Engineer: The target is a DUF5666 domain-containing protein from a Verrucomicrobiota bacterium.

Target sequence: MVAPLAFAQTKKTKVQQTTATQPAATTATATSSIAGTVRKYEPGKTMLIDSTQGALSFALGADARIVDNAGNAVTSPLKPGERVRVYYAGTNQNRTVARLVVED

Starting minibinder: SASRAERRAAFRALRRLFYSGGPFGPELREELLRVIRRALERNDRRAIRAIRRQFRIWLRGAERGDEGMPPEDRRRNIRNYRAAIRILDRVL

Co-folded model of the target and the binder:
């Protein structure tokens, strides 16, 4: 049996972010964001991150923009353990990524 | 100590709670519920306490509100984590 604690581990990382490009696509202040660590990444389908409030899932639409801190497009698949800030629409069980910034 | 029937009722209450809302998408919700069910069925008190500790950690994260989550979702998460902890307390 896989240890049940594998998903129960929450990385308490409240690192003061270096500069992140401000989300321009929001109504803006209404667009939600959350920082976390990539747990699973399926391009064009879903992404899972670990946050301080739990493990979160997001739908990755075709329109999702994935960039690094410099604003350069990230074309390679995200790896588990990478730190990201996810800018998304929707709530709890229906979150869709609008933009994702890879931090570090 | 809590009976098998009480532990089973606790699982059903937790399942209902997480289906009514929370931060987890369907895949992670099902994974979490599977872990919880196993701990309750086995009366694995150490595992049950570990799950409660994780909910307390997440509750504190939600109470701080420093991740940019919508206030509605944050309030719902706080309520749900508190309820989950109370359910686990009843069987410990």
């Amino acid at each position: 049996m896989v240890a049940p604690l594998a998903f129960a581990q929450t990385k308490k990382t409240k690192v003061q972010q270096t500069t992140a490009t401000q989300p321009a696509a929001t109504t803006a202040t209404a667009t939600s964001s959350i920082a976390g660590t990539v747990r699973k990444y399926e391009p064009g389908k879903t992404m899972l991150i670990d946050s301080t409030q739990g493990a979160l899932s997001f739908a990755l639409g075709a329109d999702a923009r994935i960039v690094d801190n410099a604003g350069n497009a990230v074309t390679s698949p995200l790896k588990p353990g990478e730190r990201v800030r996810v800018y998304y629409a929707g709530t709890n069980q229906n979150r869709t990524v609008a933009r994702l910034v890879v931090e570090d | 100590s809590a009976s098998r029937a009480e532990r089973r009722a606790a699982f059903r209450a937790l399942r209902r709670l997480f289906y009514s809302g929370g931060p987890f998408g369907p895949e992670l919700r099902e994974e979490l519920l599977r872990v919880i069910r196993r701990a309750l069925e086995r009366n694995d008190r150490r595992a049950i306490r570990a799950i409660r500790r994780q909910f307390r950690i997440w509750l504190r994260g939600a109470e701080r509100g420093d991740e940019g989550m919508p206030p509605e979702d944050r309030r719902r998460n706080i309520r749900n984590y508190r309820a989950a902890i109370r359910i686990l307390d009843r069987v410990l």

Analyst: All structures and binding effects here are predictions, not measurements.

Engineer: What does R76->E do in the binder's fourth helix?

Analyst: Predicted affinity rises, and this variant becomes the parent for the next mutation. Arginine only grazes target N92, whereas the shorter glutamate hydrogen bonds to it, plausibly because a carboxylate is a good acceptor. Binder G21 also gains a backbone hydrogen bond to target Q93, while binder G25 loses its bond to target S57, so the effect may not be purely local.

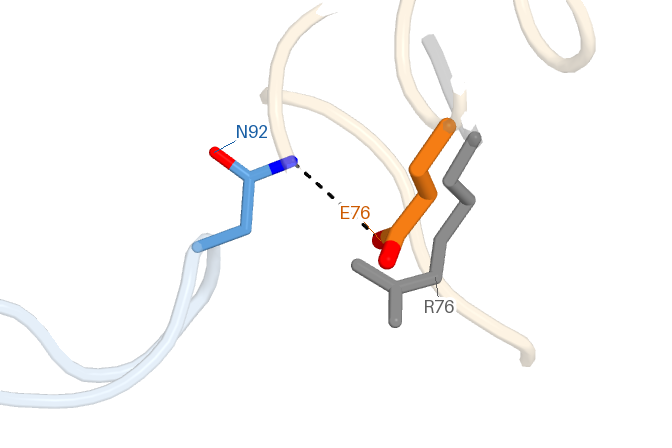
R76->E beside target N92, with the old side chain gray, the new one orange and target residues blue. In every panel, a dashed line is a polar contact in that particular model; the text follows the consensus of the predictions, so the two can differ.

Engineer: How about F18->N, in the first helix?

Analyst: It is a far poorer predicted binder. The parent's F18 hydrogen bonds through its backbone to target Q93, but with asparagine no reliable complex emerges. A small polar residue may fail to support this part of the helix.

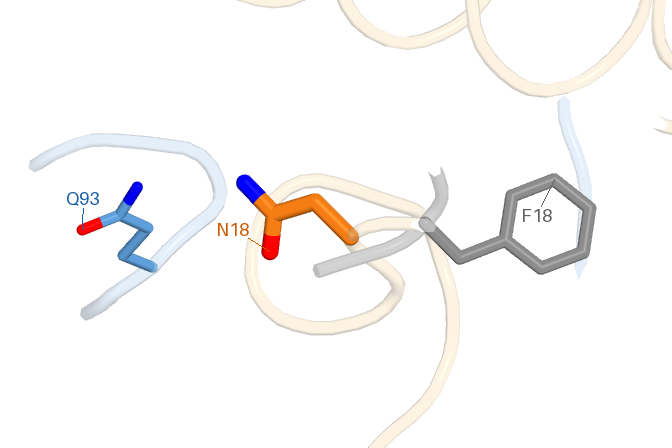
F18->N, shown with target Q93.

Engineer: And F18->M at the same position?

Analyst: Predicted affinity is essentially unchanged, so phenylalanine stays. The bond to target Q93 goes, while binder G68 pairs with the backbone of target S33 and binder D73 engages target T91 and N92. Since methionine is tolerated and asparagine is not, hydrophobic bulk may matter more here than an aromatic ring.

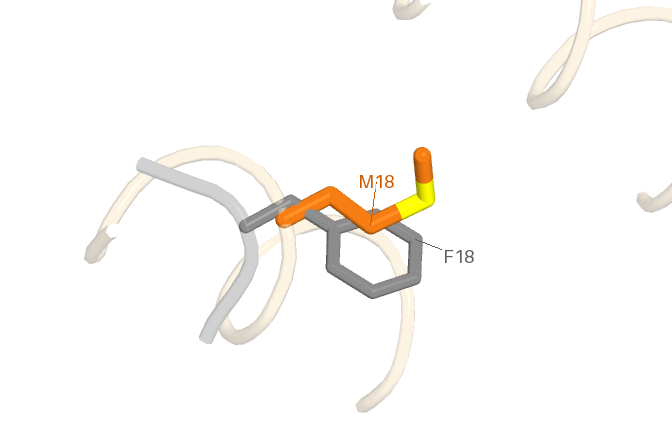
F18->M in close-up, with no target residue near enough to draw.

Engineer: What happens with G21->D in the following loop?

Analyst: It underperforms in silico. Glycine's backbone hydrogen bond to target Q93 gives way to a glancing contact, and binder G22 and F24 lose backbone bonds to target N92 and Q93, respectively. Adding a side chain probably reshapes the loop.

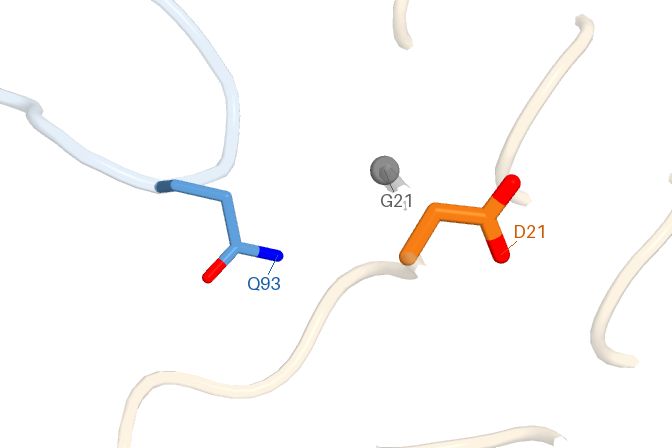
G21->D next to target Q93.

Engineer: What about its neighbor, with G22->R?

Analyst: Predicted affinity falls steeply. In the parent, the G22 backbone hydrogen bonds to target N92 and Q93. The variant cannot be placed with confidence, so I can only infer that arginine is too bulky or disfavors the loop's shape.

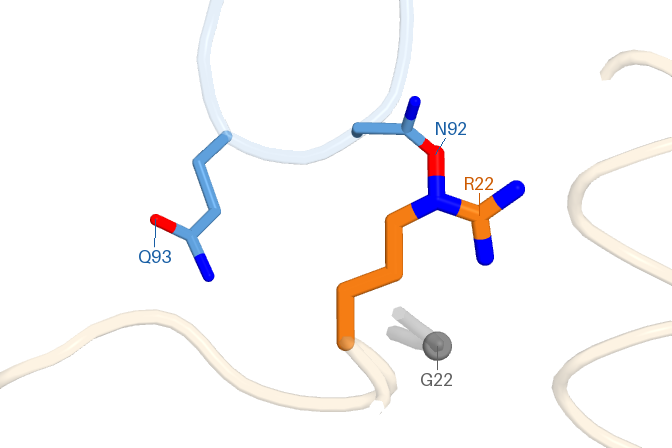
G22->R with target N92 and Q93.

Engineer: Back in the fourth helix, how does E76->W fare?

Analyst: It underperforms the parent by a wide margin in silico. Tryptophan only brushes target N92, where glutamate hydrogen bonds, and binder G22 and F24 again lose bonds to target N92 and Q93. A large ring seems a poor substitute for a compact acceptor.

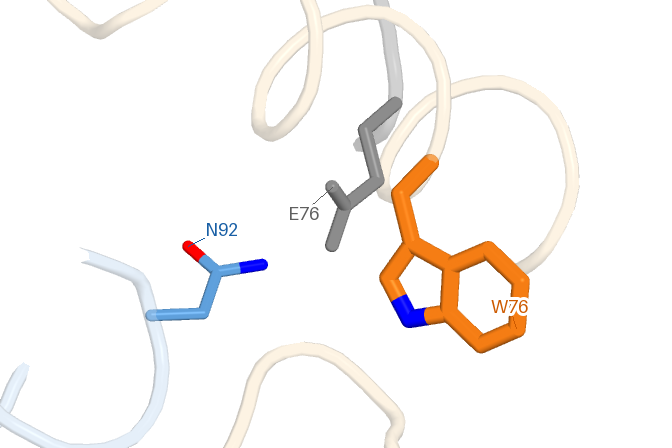
E76->W alongside target N92.

Engineer: And N77->H, one residue along?

Analyst: That is predicted to diminish binding greatly. Binder N77 also hydrogen bonds to target N92, and histidine leaves no dependable pose. Although histidine can form hydrogen bonds, its ring may not reproduce the geometry of the smaller amide.

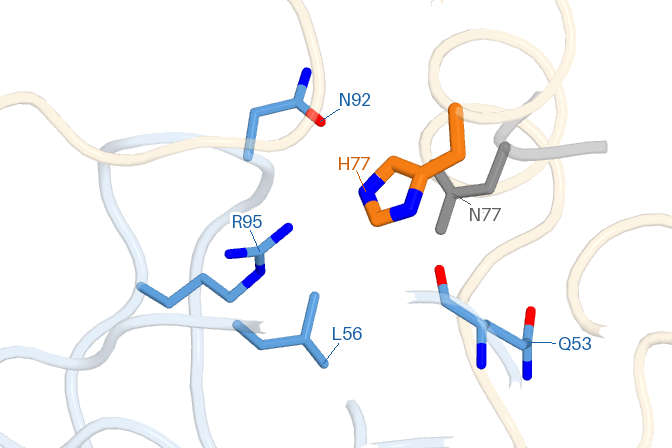
N77->H among target Q53, L56, N92 and R95.

Engineer: What does G22->P do to the first loop?

Analyst: It makes a poorer predicted binder. Proline keeps no stable contact with the target, and binder G21 and F24 lose their backbone bonds to target Q93. New contacts from binder M69 and D73 do not compensate. Proline restricts the backbone and lacks an amide hydrogen; together with the arginine result, this suggests the position needs glycine's small size or flexibility.

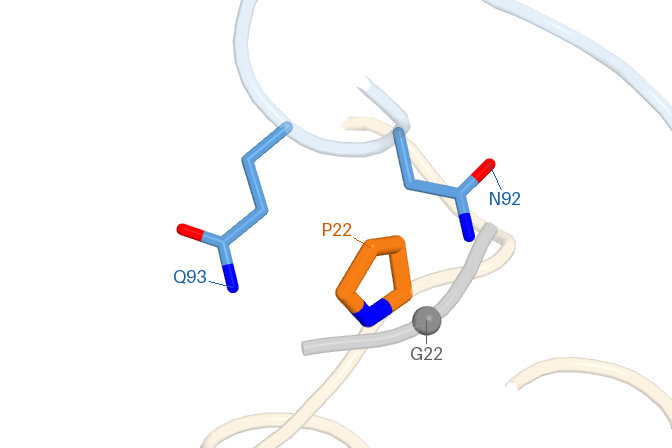
G22->P, drawn with target N92 and Q93.

Engineer: Suppose D66->M, in the loop before the fourth helix, is combined with E76->Y?

Analyst: Predicted affinity drops sharply. In the parent, the D66 backbone bonds to target Q53 and E76 bonds to target N92, but the variant has no trustworthy pose. Tyrosine echoes the earlier tryptophan at binder position 76, though neither mutation can be blamed separately.

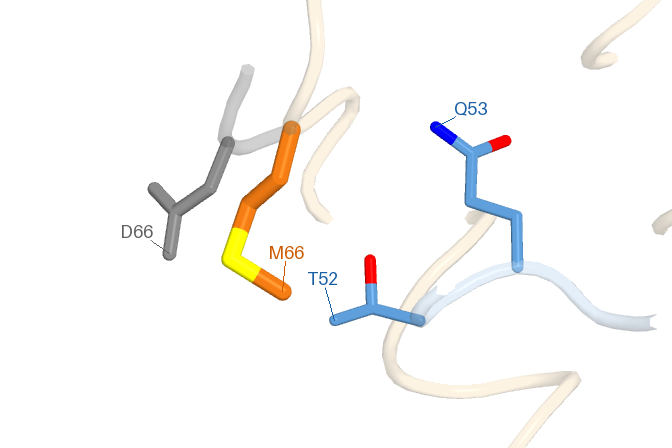
D66->M with target T52 and Q53.

Engineer: How does G68->Y do in that same loop?

Analyst: It underperforms in silico. Glycine lightly touches target S33, I34, Q53 and R85, while tyrosine rests against S33 and pairs with its backbone. However, binder G21 and E76 lose their hydrogen bonds to target Q93 and N92, and binder M69 leaves target L56. The local gain may come at the expense of the wider fit.

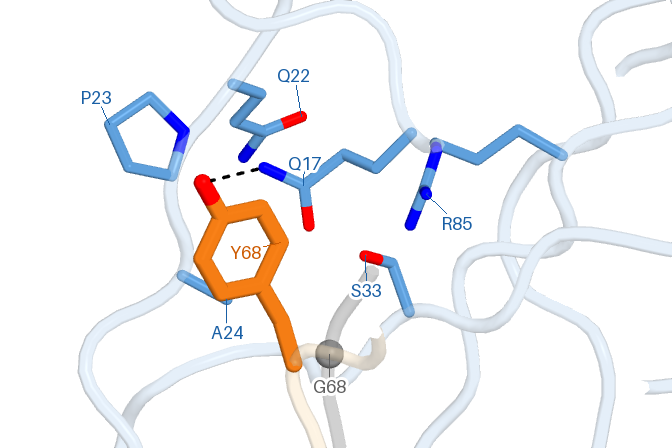
G68->Y, with the old binder overlaid on the new pose, near target residues including S33 and R85.

Engineer: What about W58->M with G61->N, both in the third helix?

Analyst: The pair gives a much poorer predicted binder, with no convincing placement on the target. The parent's W58 lies against target Q53, G54 and A55, and its G61 skims target T52 and Q53. Losing the broad ring, crowding the glycine site, or both could be responsible.

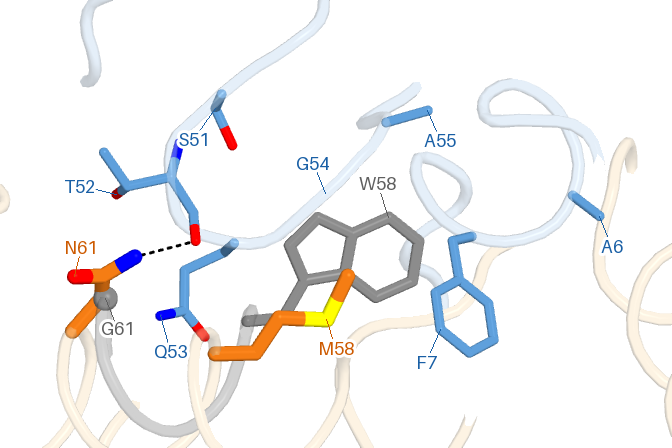
W58->M and G61->N, with target residues including T52, Q53, G54 and A55.

Engineer: And Y19->H in the first helix, together with A62->H in the third?

Analyst: Predicted affinity falls. Binder H62 settles against target Q53, which alanine only grazes, but H19 lacks tyrosine's faint contact with target Q93. Binder G22 also loses its bond to target N92, and binder M69 its packing on target L56. The effects of the two histidines cannot be separated.

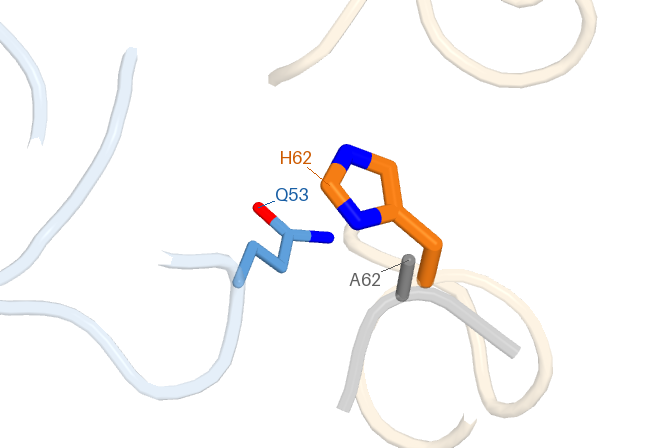
A62->H beside target Q53.

Engineer: What comes of I57->R, also in the third helix?

Analyst: It outperforms the parent in silico and is carried forward with E76. The contacts do not explain why, as both side chains hardly reach target T52. Binder G68 gains backbone pairing with target S33, but so it does in variants that bring no benefit. Meanwhile, binder G22 and E76 lose their bonds to target N92.

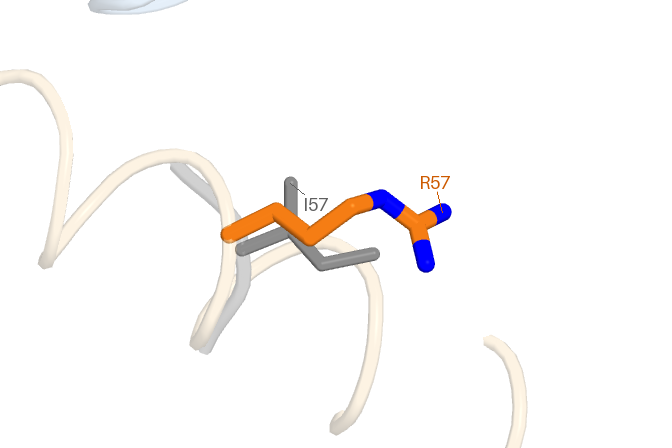
I57->R, with no target residue close enough to show.

Engineer: On that parent, what does G21->T do?

Analyst: It is predicted to diminish binding. Threonine loses glycine's backbone bond to target Q93, and farther away binder M69 stops pairing with the backbone of target S33. With both aspartate and threonine unfavorable, the trouble is more likely the added side chain than charge alone.

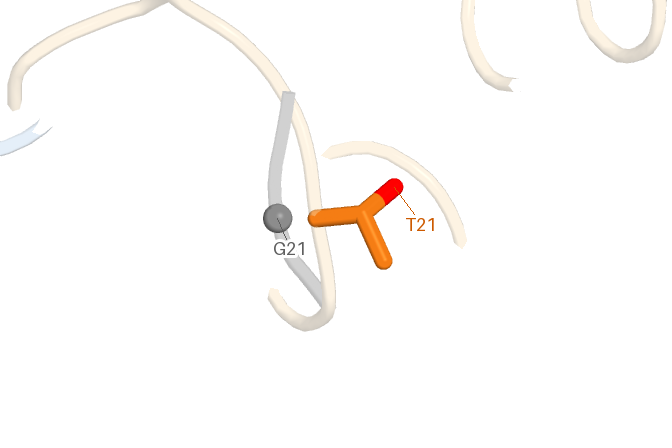
G21->T, with the old binder superimposed on the new pose and no target residue in range.

Engineer: How about F24->K, farther along that loop?

Analyst: This variant is a poorer predicted binder. Phenylalanine bonds through its backbone to target Q93, whereas lysine holds no lasting contact. The salt bridge from binder E27 to target K40 and the packing of binder W58 on target A55 also go, although binder A62 and N77 gain contacts with target Q53. The ring may help position the loop, or the added positive charge may be unwelcome.

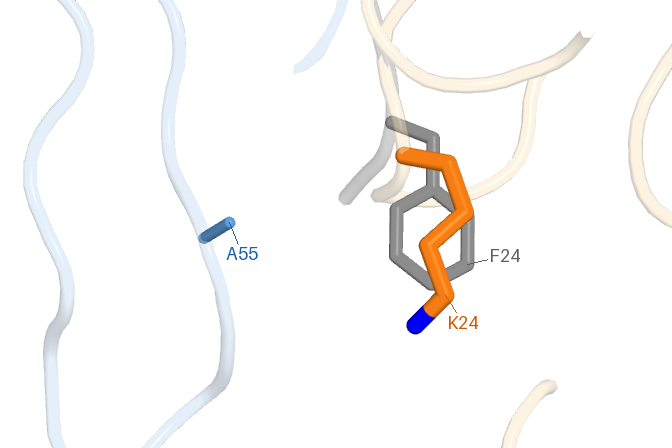
F24->K, shown with target A55.

Engineer: What if L28->V in the second helix comes with R74->Y in the fourth?

Analyst: Together they are predicted to boost binding, and both enter the parent. Valine keeps leucine's contact with target A55 and adds target L48, a suitably nonpolar pairing. Tyrosine lies against target Q53, which arginine scarcely reaches. Binder E31 also gains a salt bridge to target R39, and binder G22 regains its bond to target N92. This variant alone cannot assign credit.

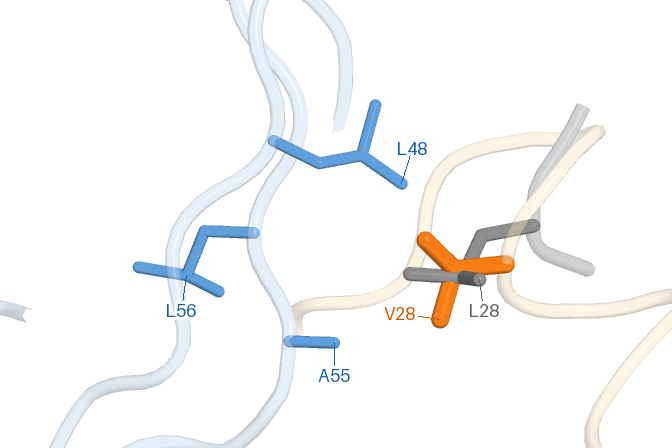
L28->V with target L48, A55 and L56.

Engineer: And Y74->R, restoring arginine while keeping V28?

Analyst: Predicted affinity rises, so the reversion is kept. Arginine makes no stable target contact in place of tyrosine's packing on target Q53. Elsewhere, binder F18, A62 and D66 gain contacts with target Q93, Q53 and I34, respectively. L28->V is now isolated, and it does better without the tyrosine. Its contact with target L48 and the salt bridge to target R39 both disappear, however, so neither explains valine's benefit.

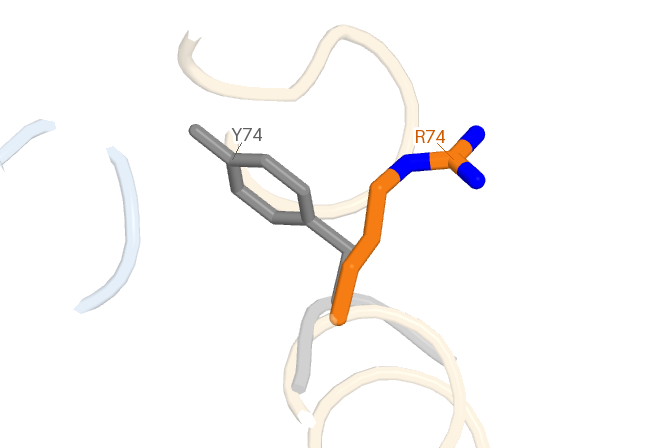
Y74->R, with the old binder laid over the new pose and no target residue near enough to appear.

Engineer: Which design comes out best overall?

Analyst: The one carrying L28->V, I57->R and R76->E. It is a far better predicted binder than the starting design, and its interface is modelled with confidence.

Final sequence: SASRAERRAAFRALRRLFYSGGPFGPEVREELLRVIRRALERNDRRAIRAIRRQFRRWLRGAERGDEGMPPEDRRENIRNYRAAIRILDRVL

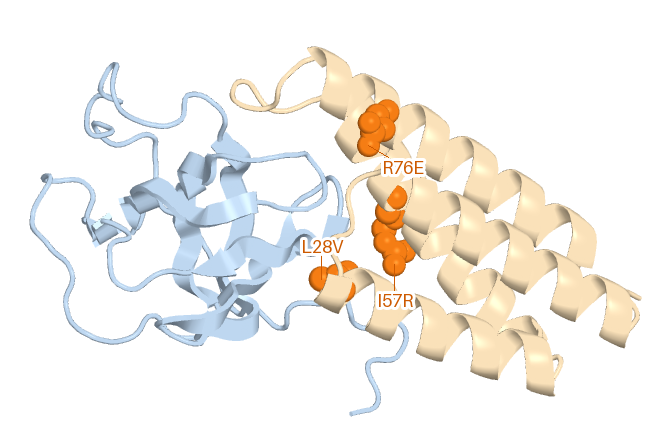
The whole final complex, with the target pale blue, the binder pale orange and the side chains changed from the start as orange spheres.

Engineer: So what does this target want from a binder?

Analyst: The predictions favor a backbone that can hydrogen bond to target N92, Q93 and R95, supplied by binder F18 and the loop from G21 to F24. That means keeping glycine at 21 and 22, a sizeable hydrophobic residue at 18, and phenylalanine rather than lysine at 24. Around target N92, they favor compact polar side chains: binder E76 and N77 hydrogen bond to it, with D73 packed alongside.

Target Q53 to A55 is covered by binder W58, helped by V28, A62 and Y81, a mix of aromatic and small nonpolar residues. Binder G68 and M69 pair with the backbone of target S33, and the acidic binder residues E27 and D66 form salt bridges to target K40 and R85. Several of these roles rest on the modelled structure alone. Arginine is preferred over isoleucine at binder position 57 and over tyrosine at 74, without a direct contact to explain it.

The predictions argue against replacing the binder's loop glycines at 21, 22 and 68, putting asparagine at 18, or introducing rings at 76 and 77. They also caution against judging a mutation by its own new contact: tyrosine at binder position 68 or 74 adds packing, yet predicted affinity is higher without it.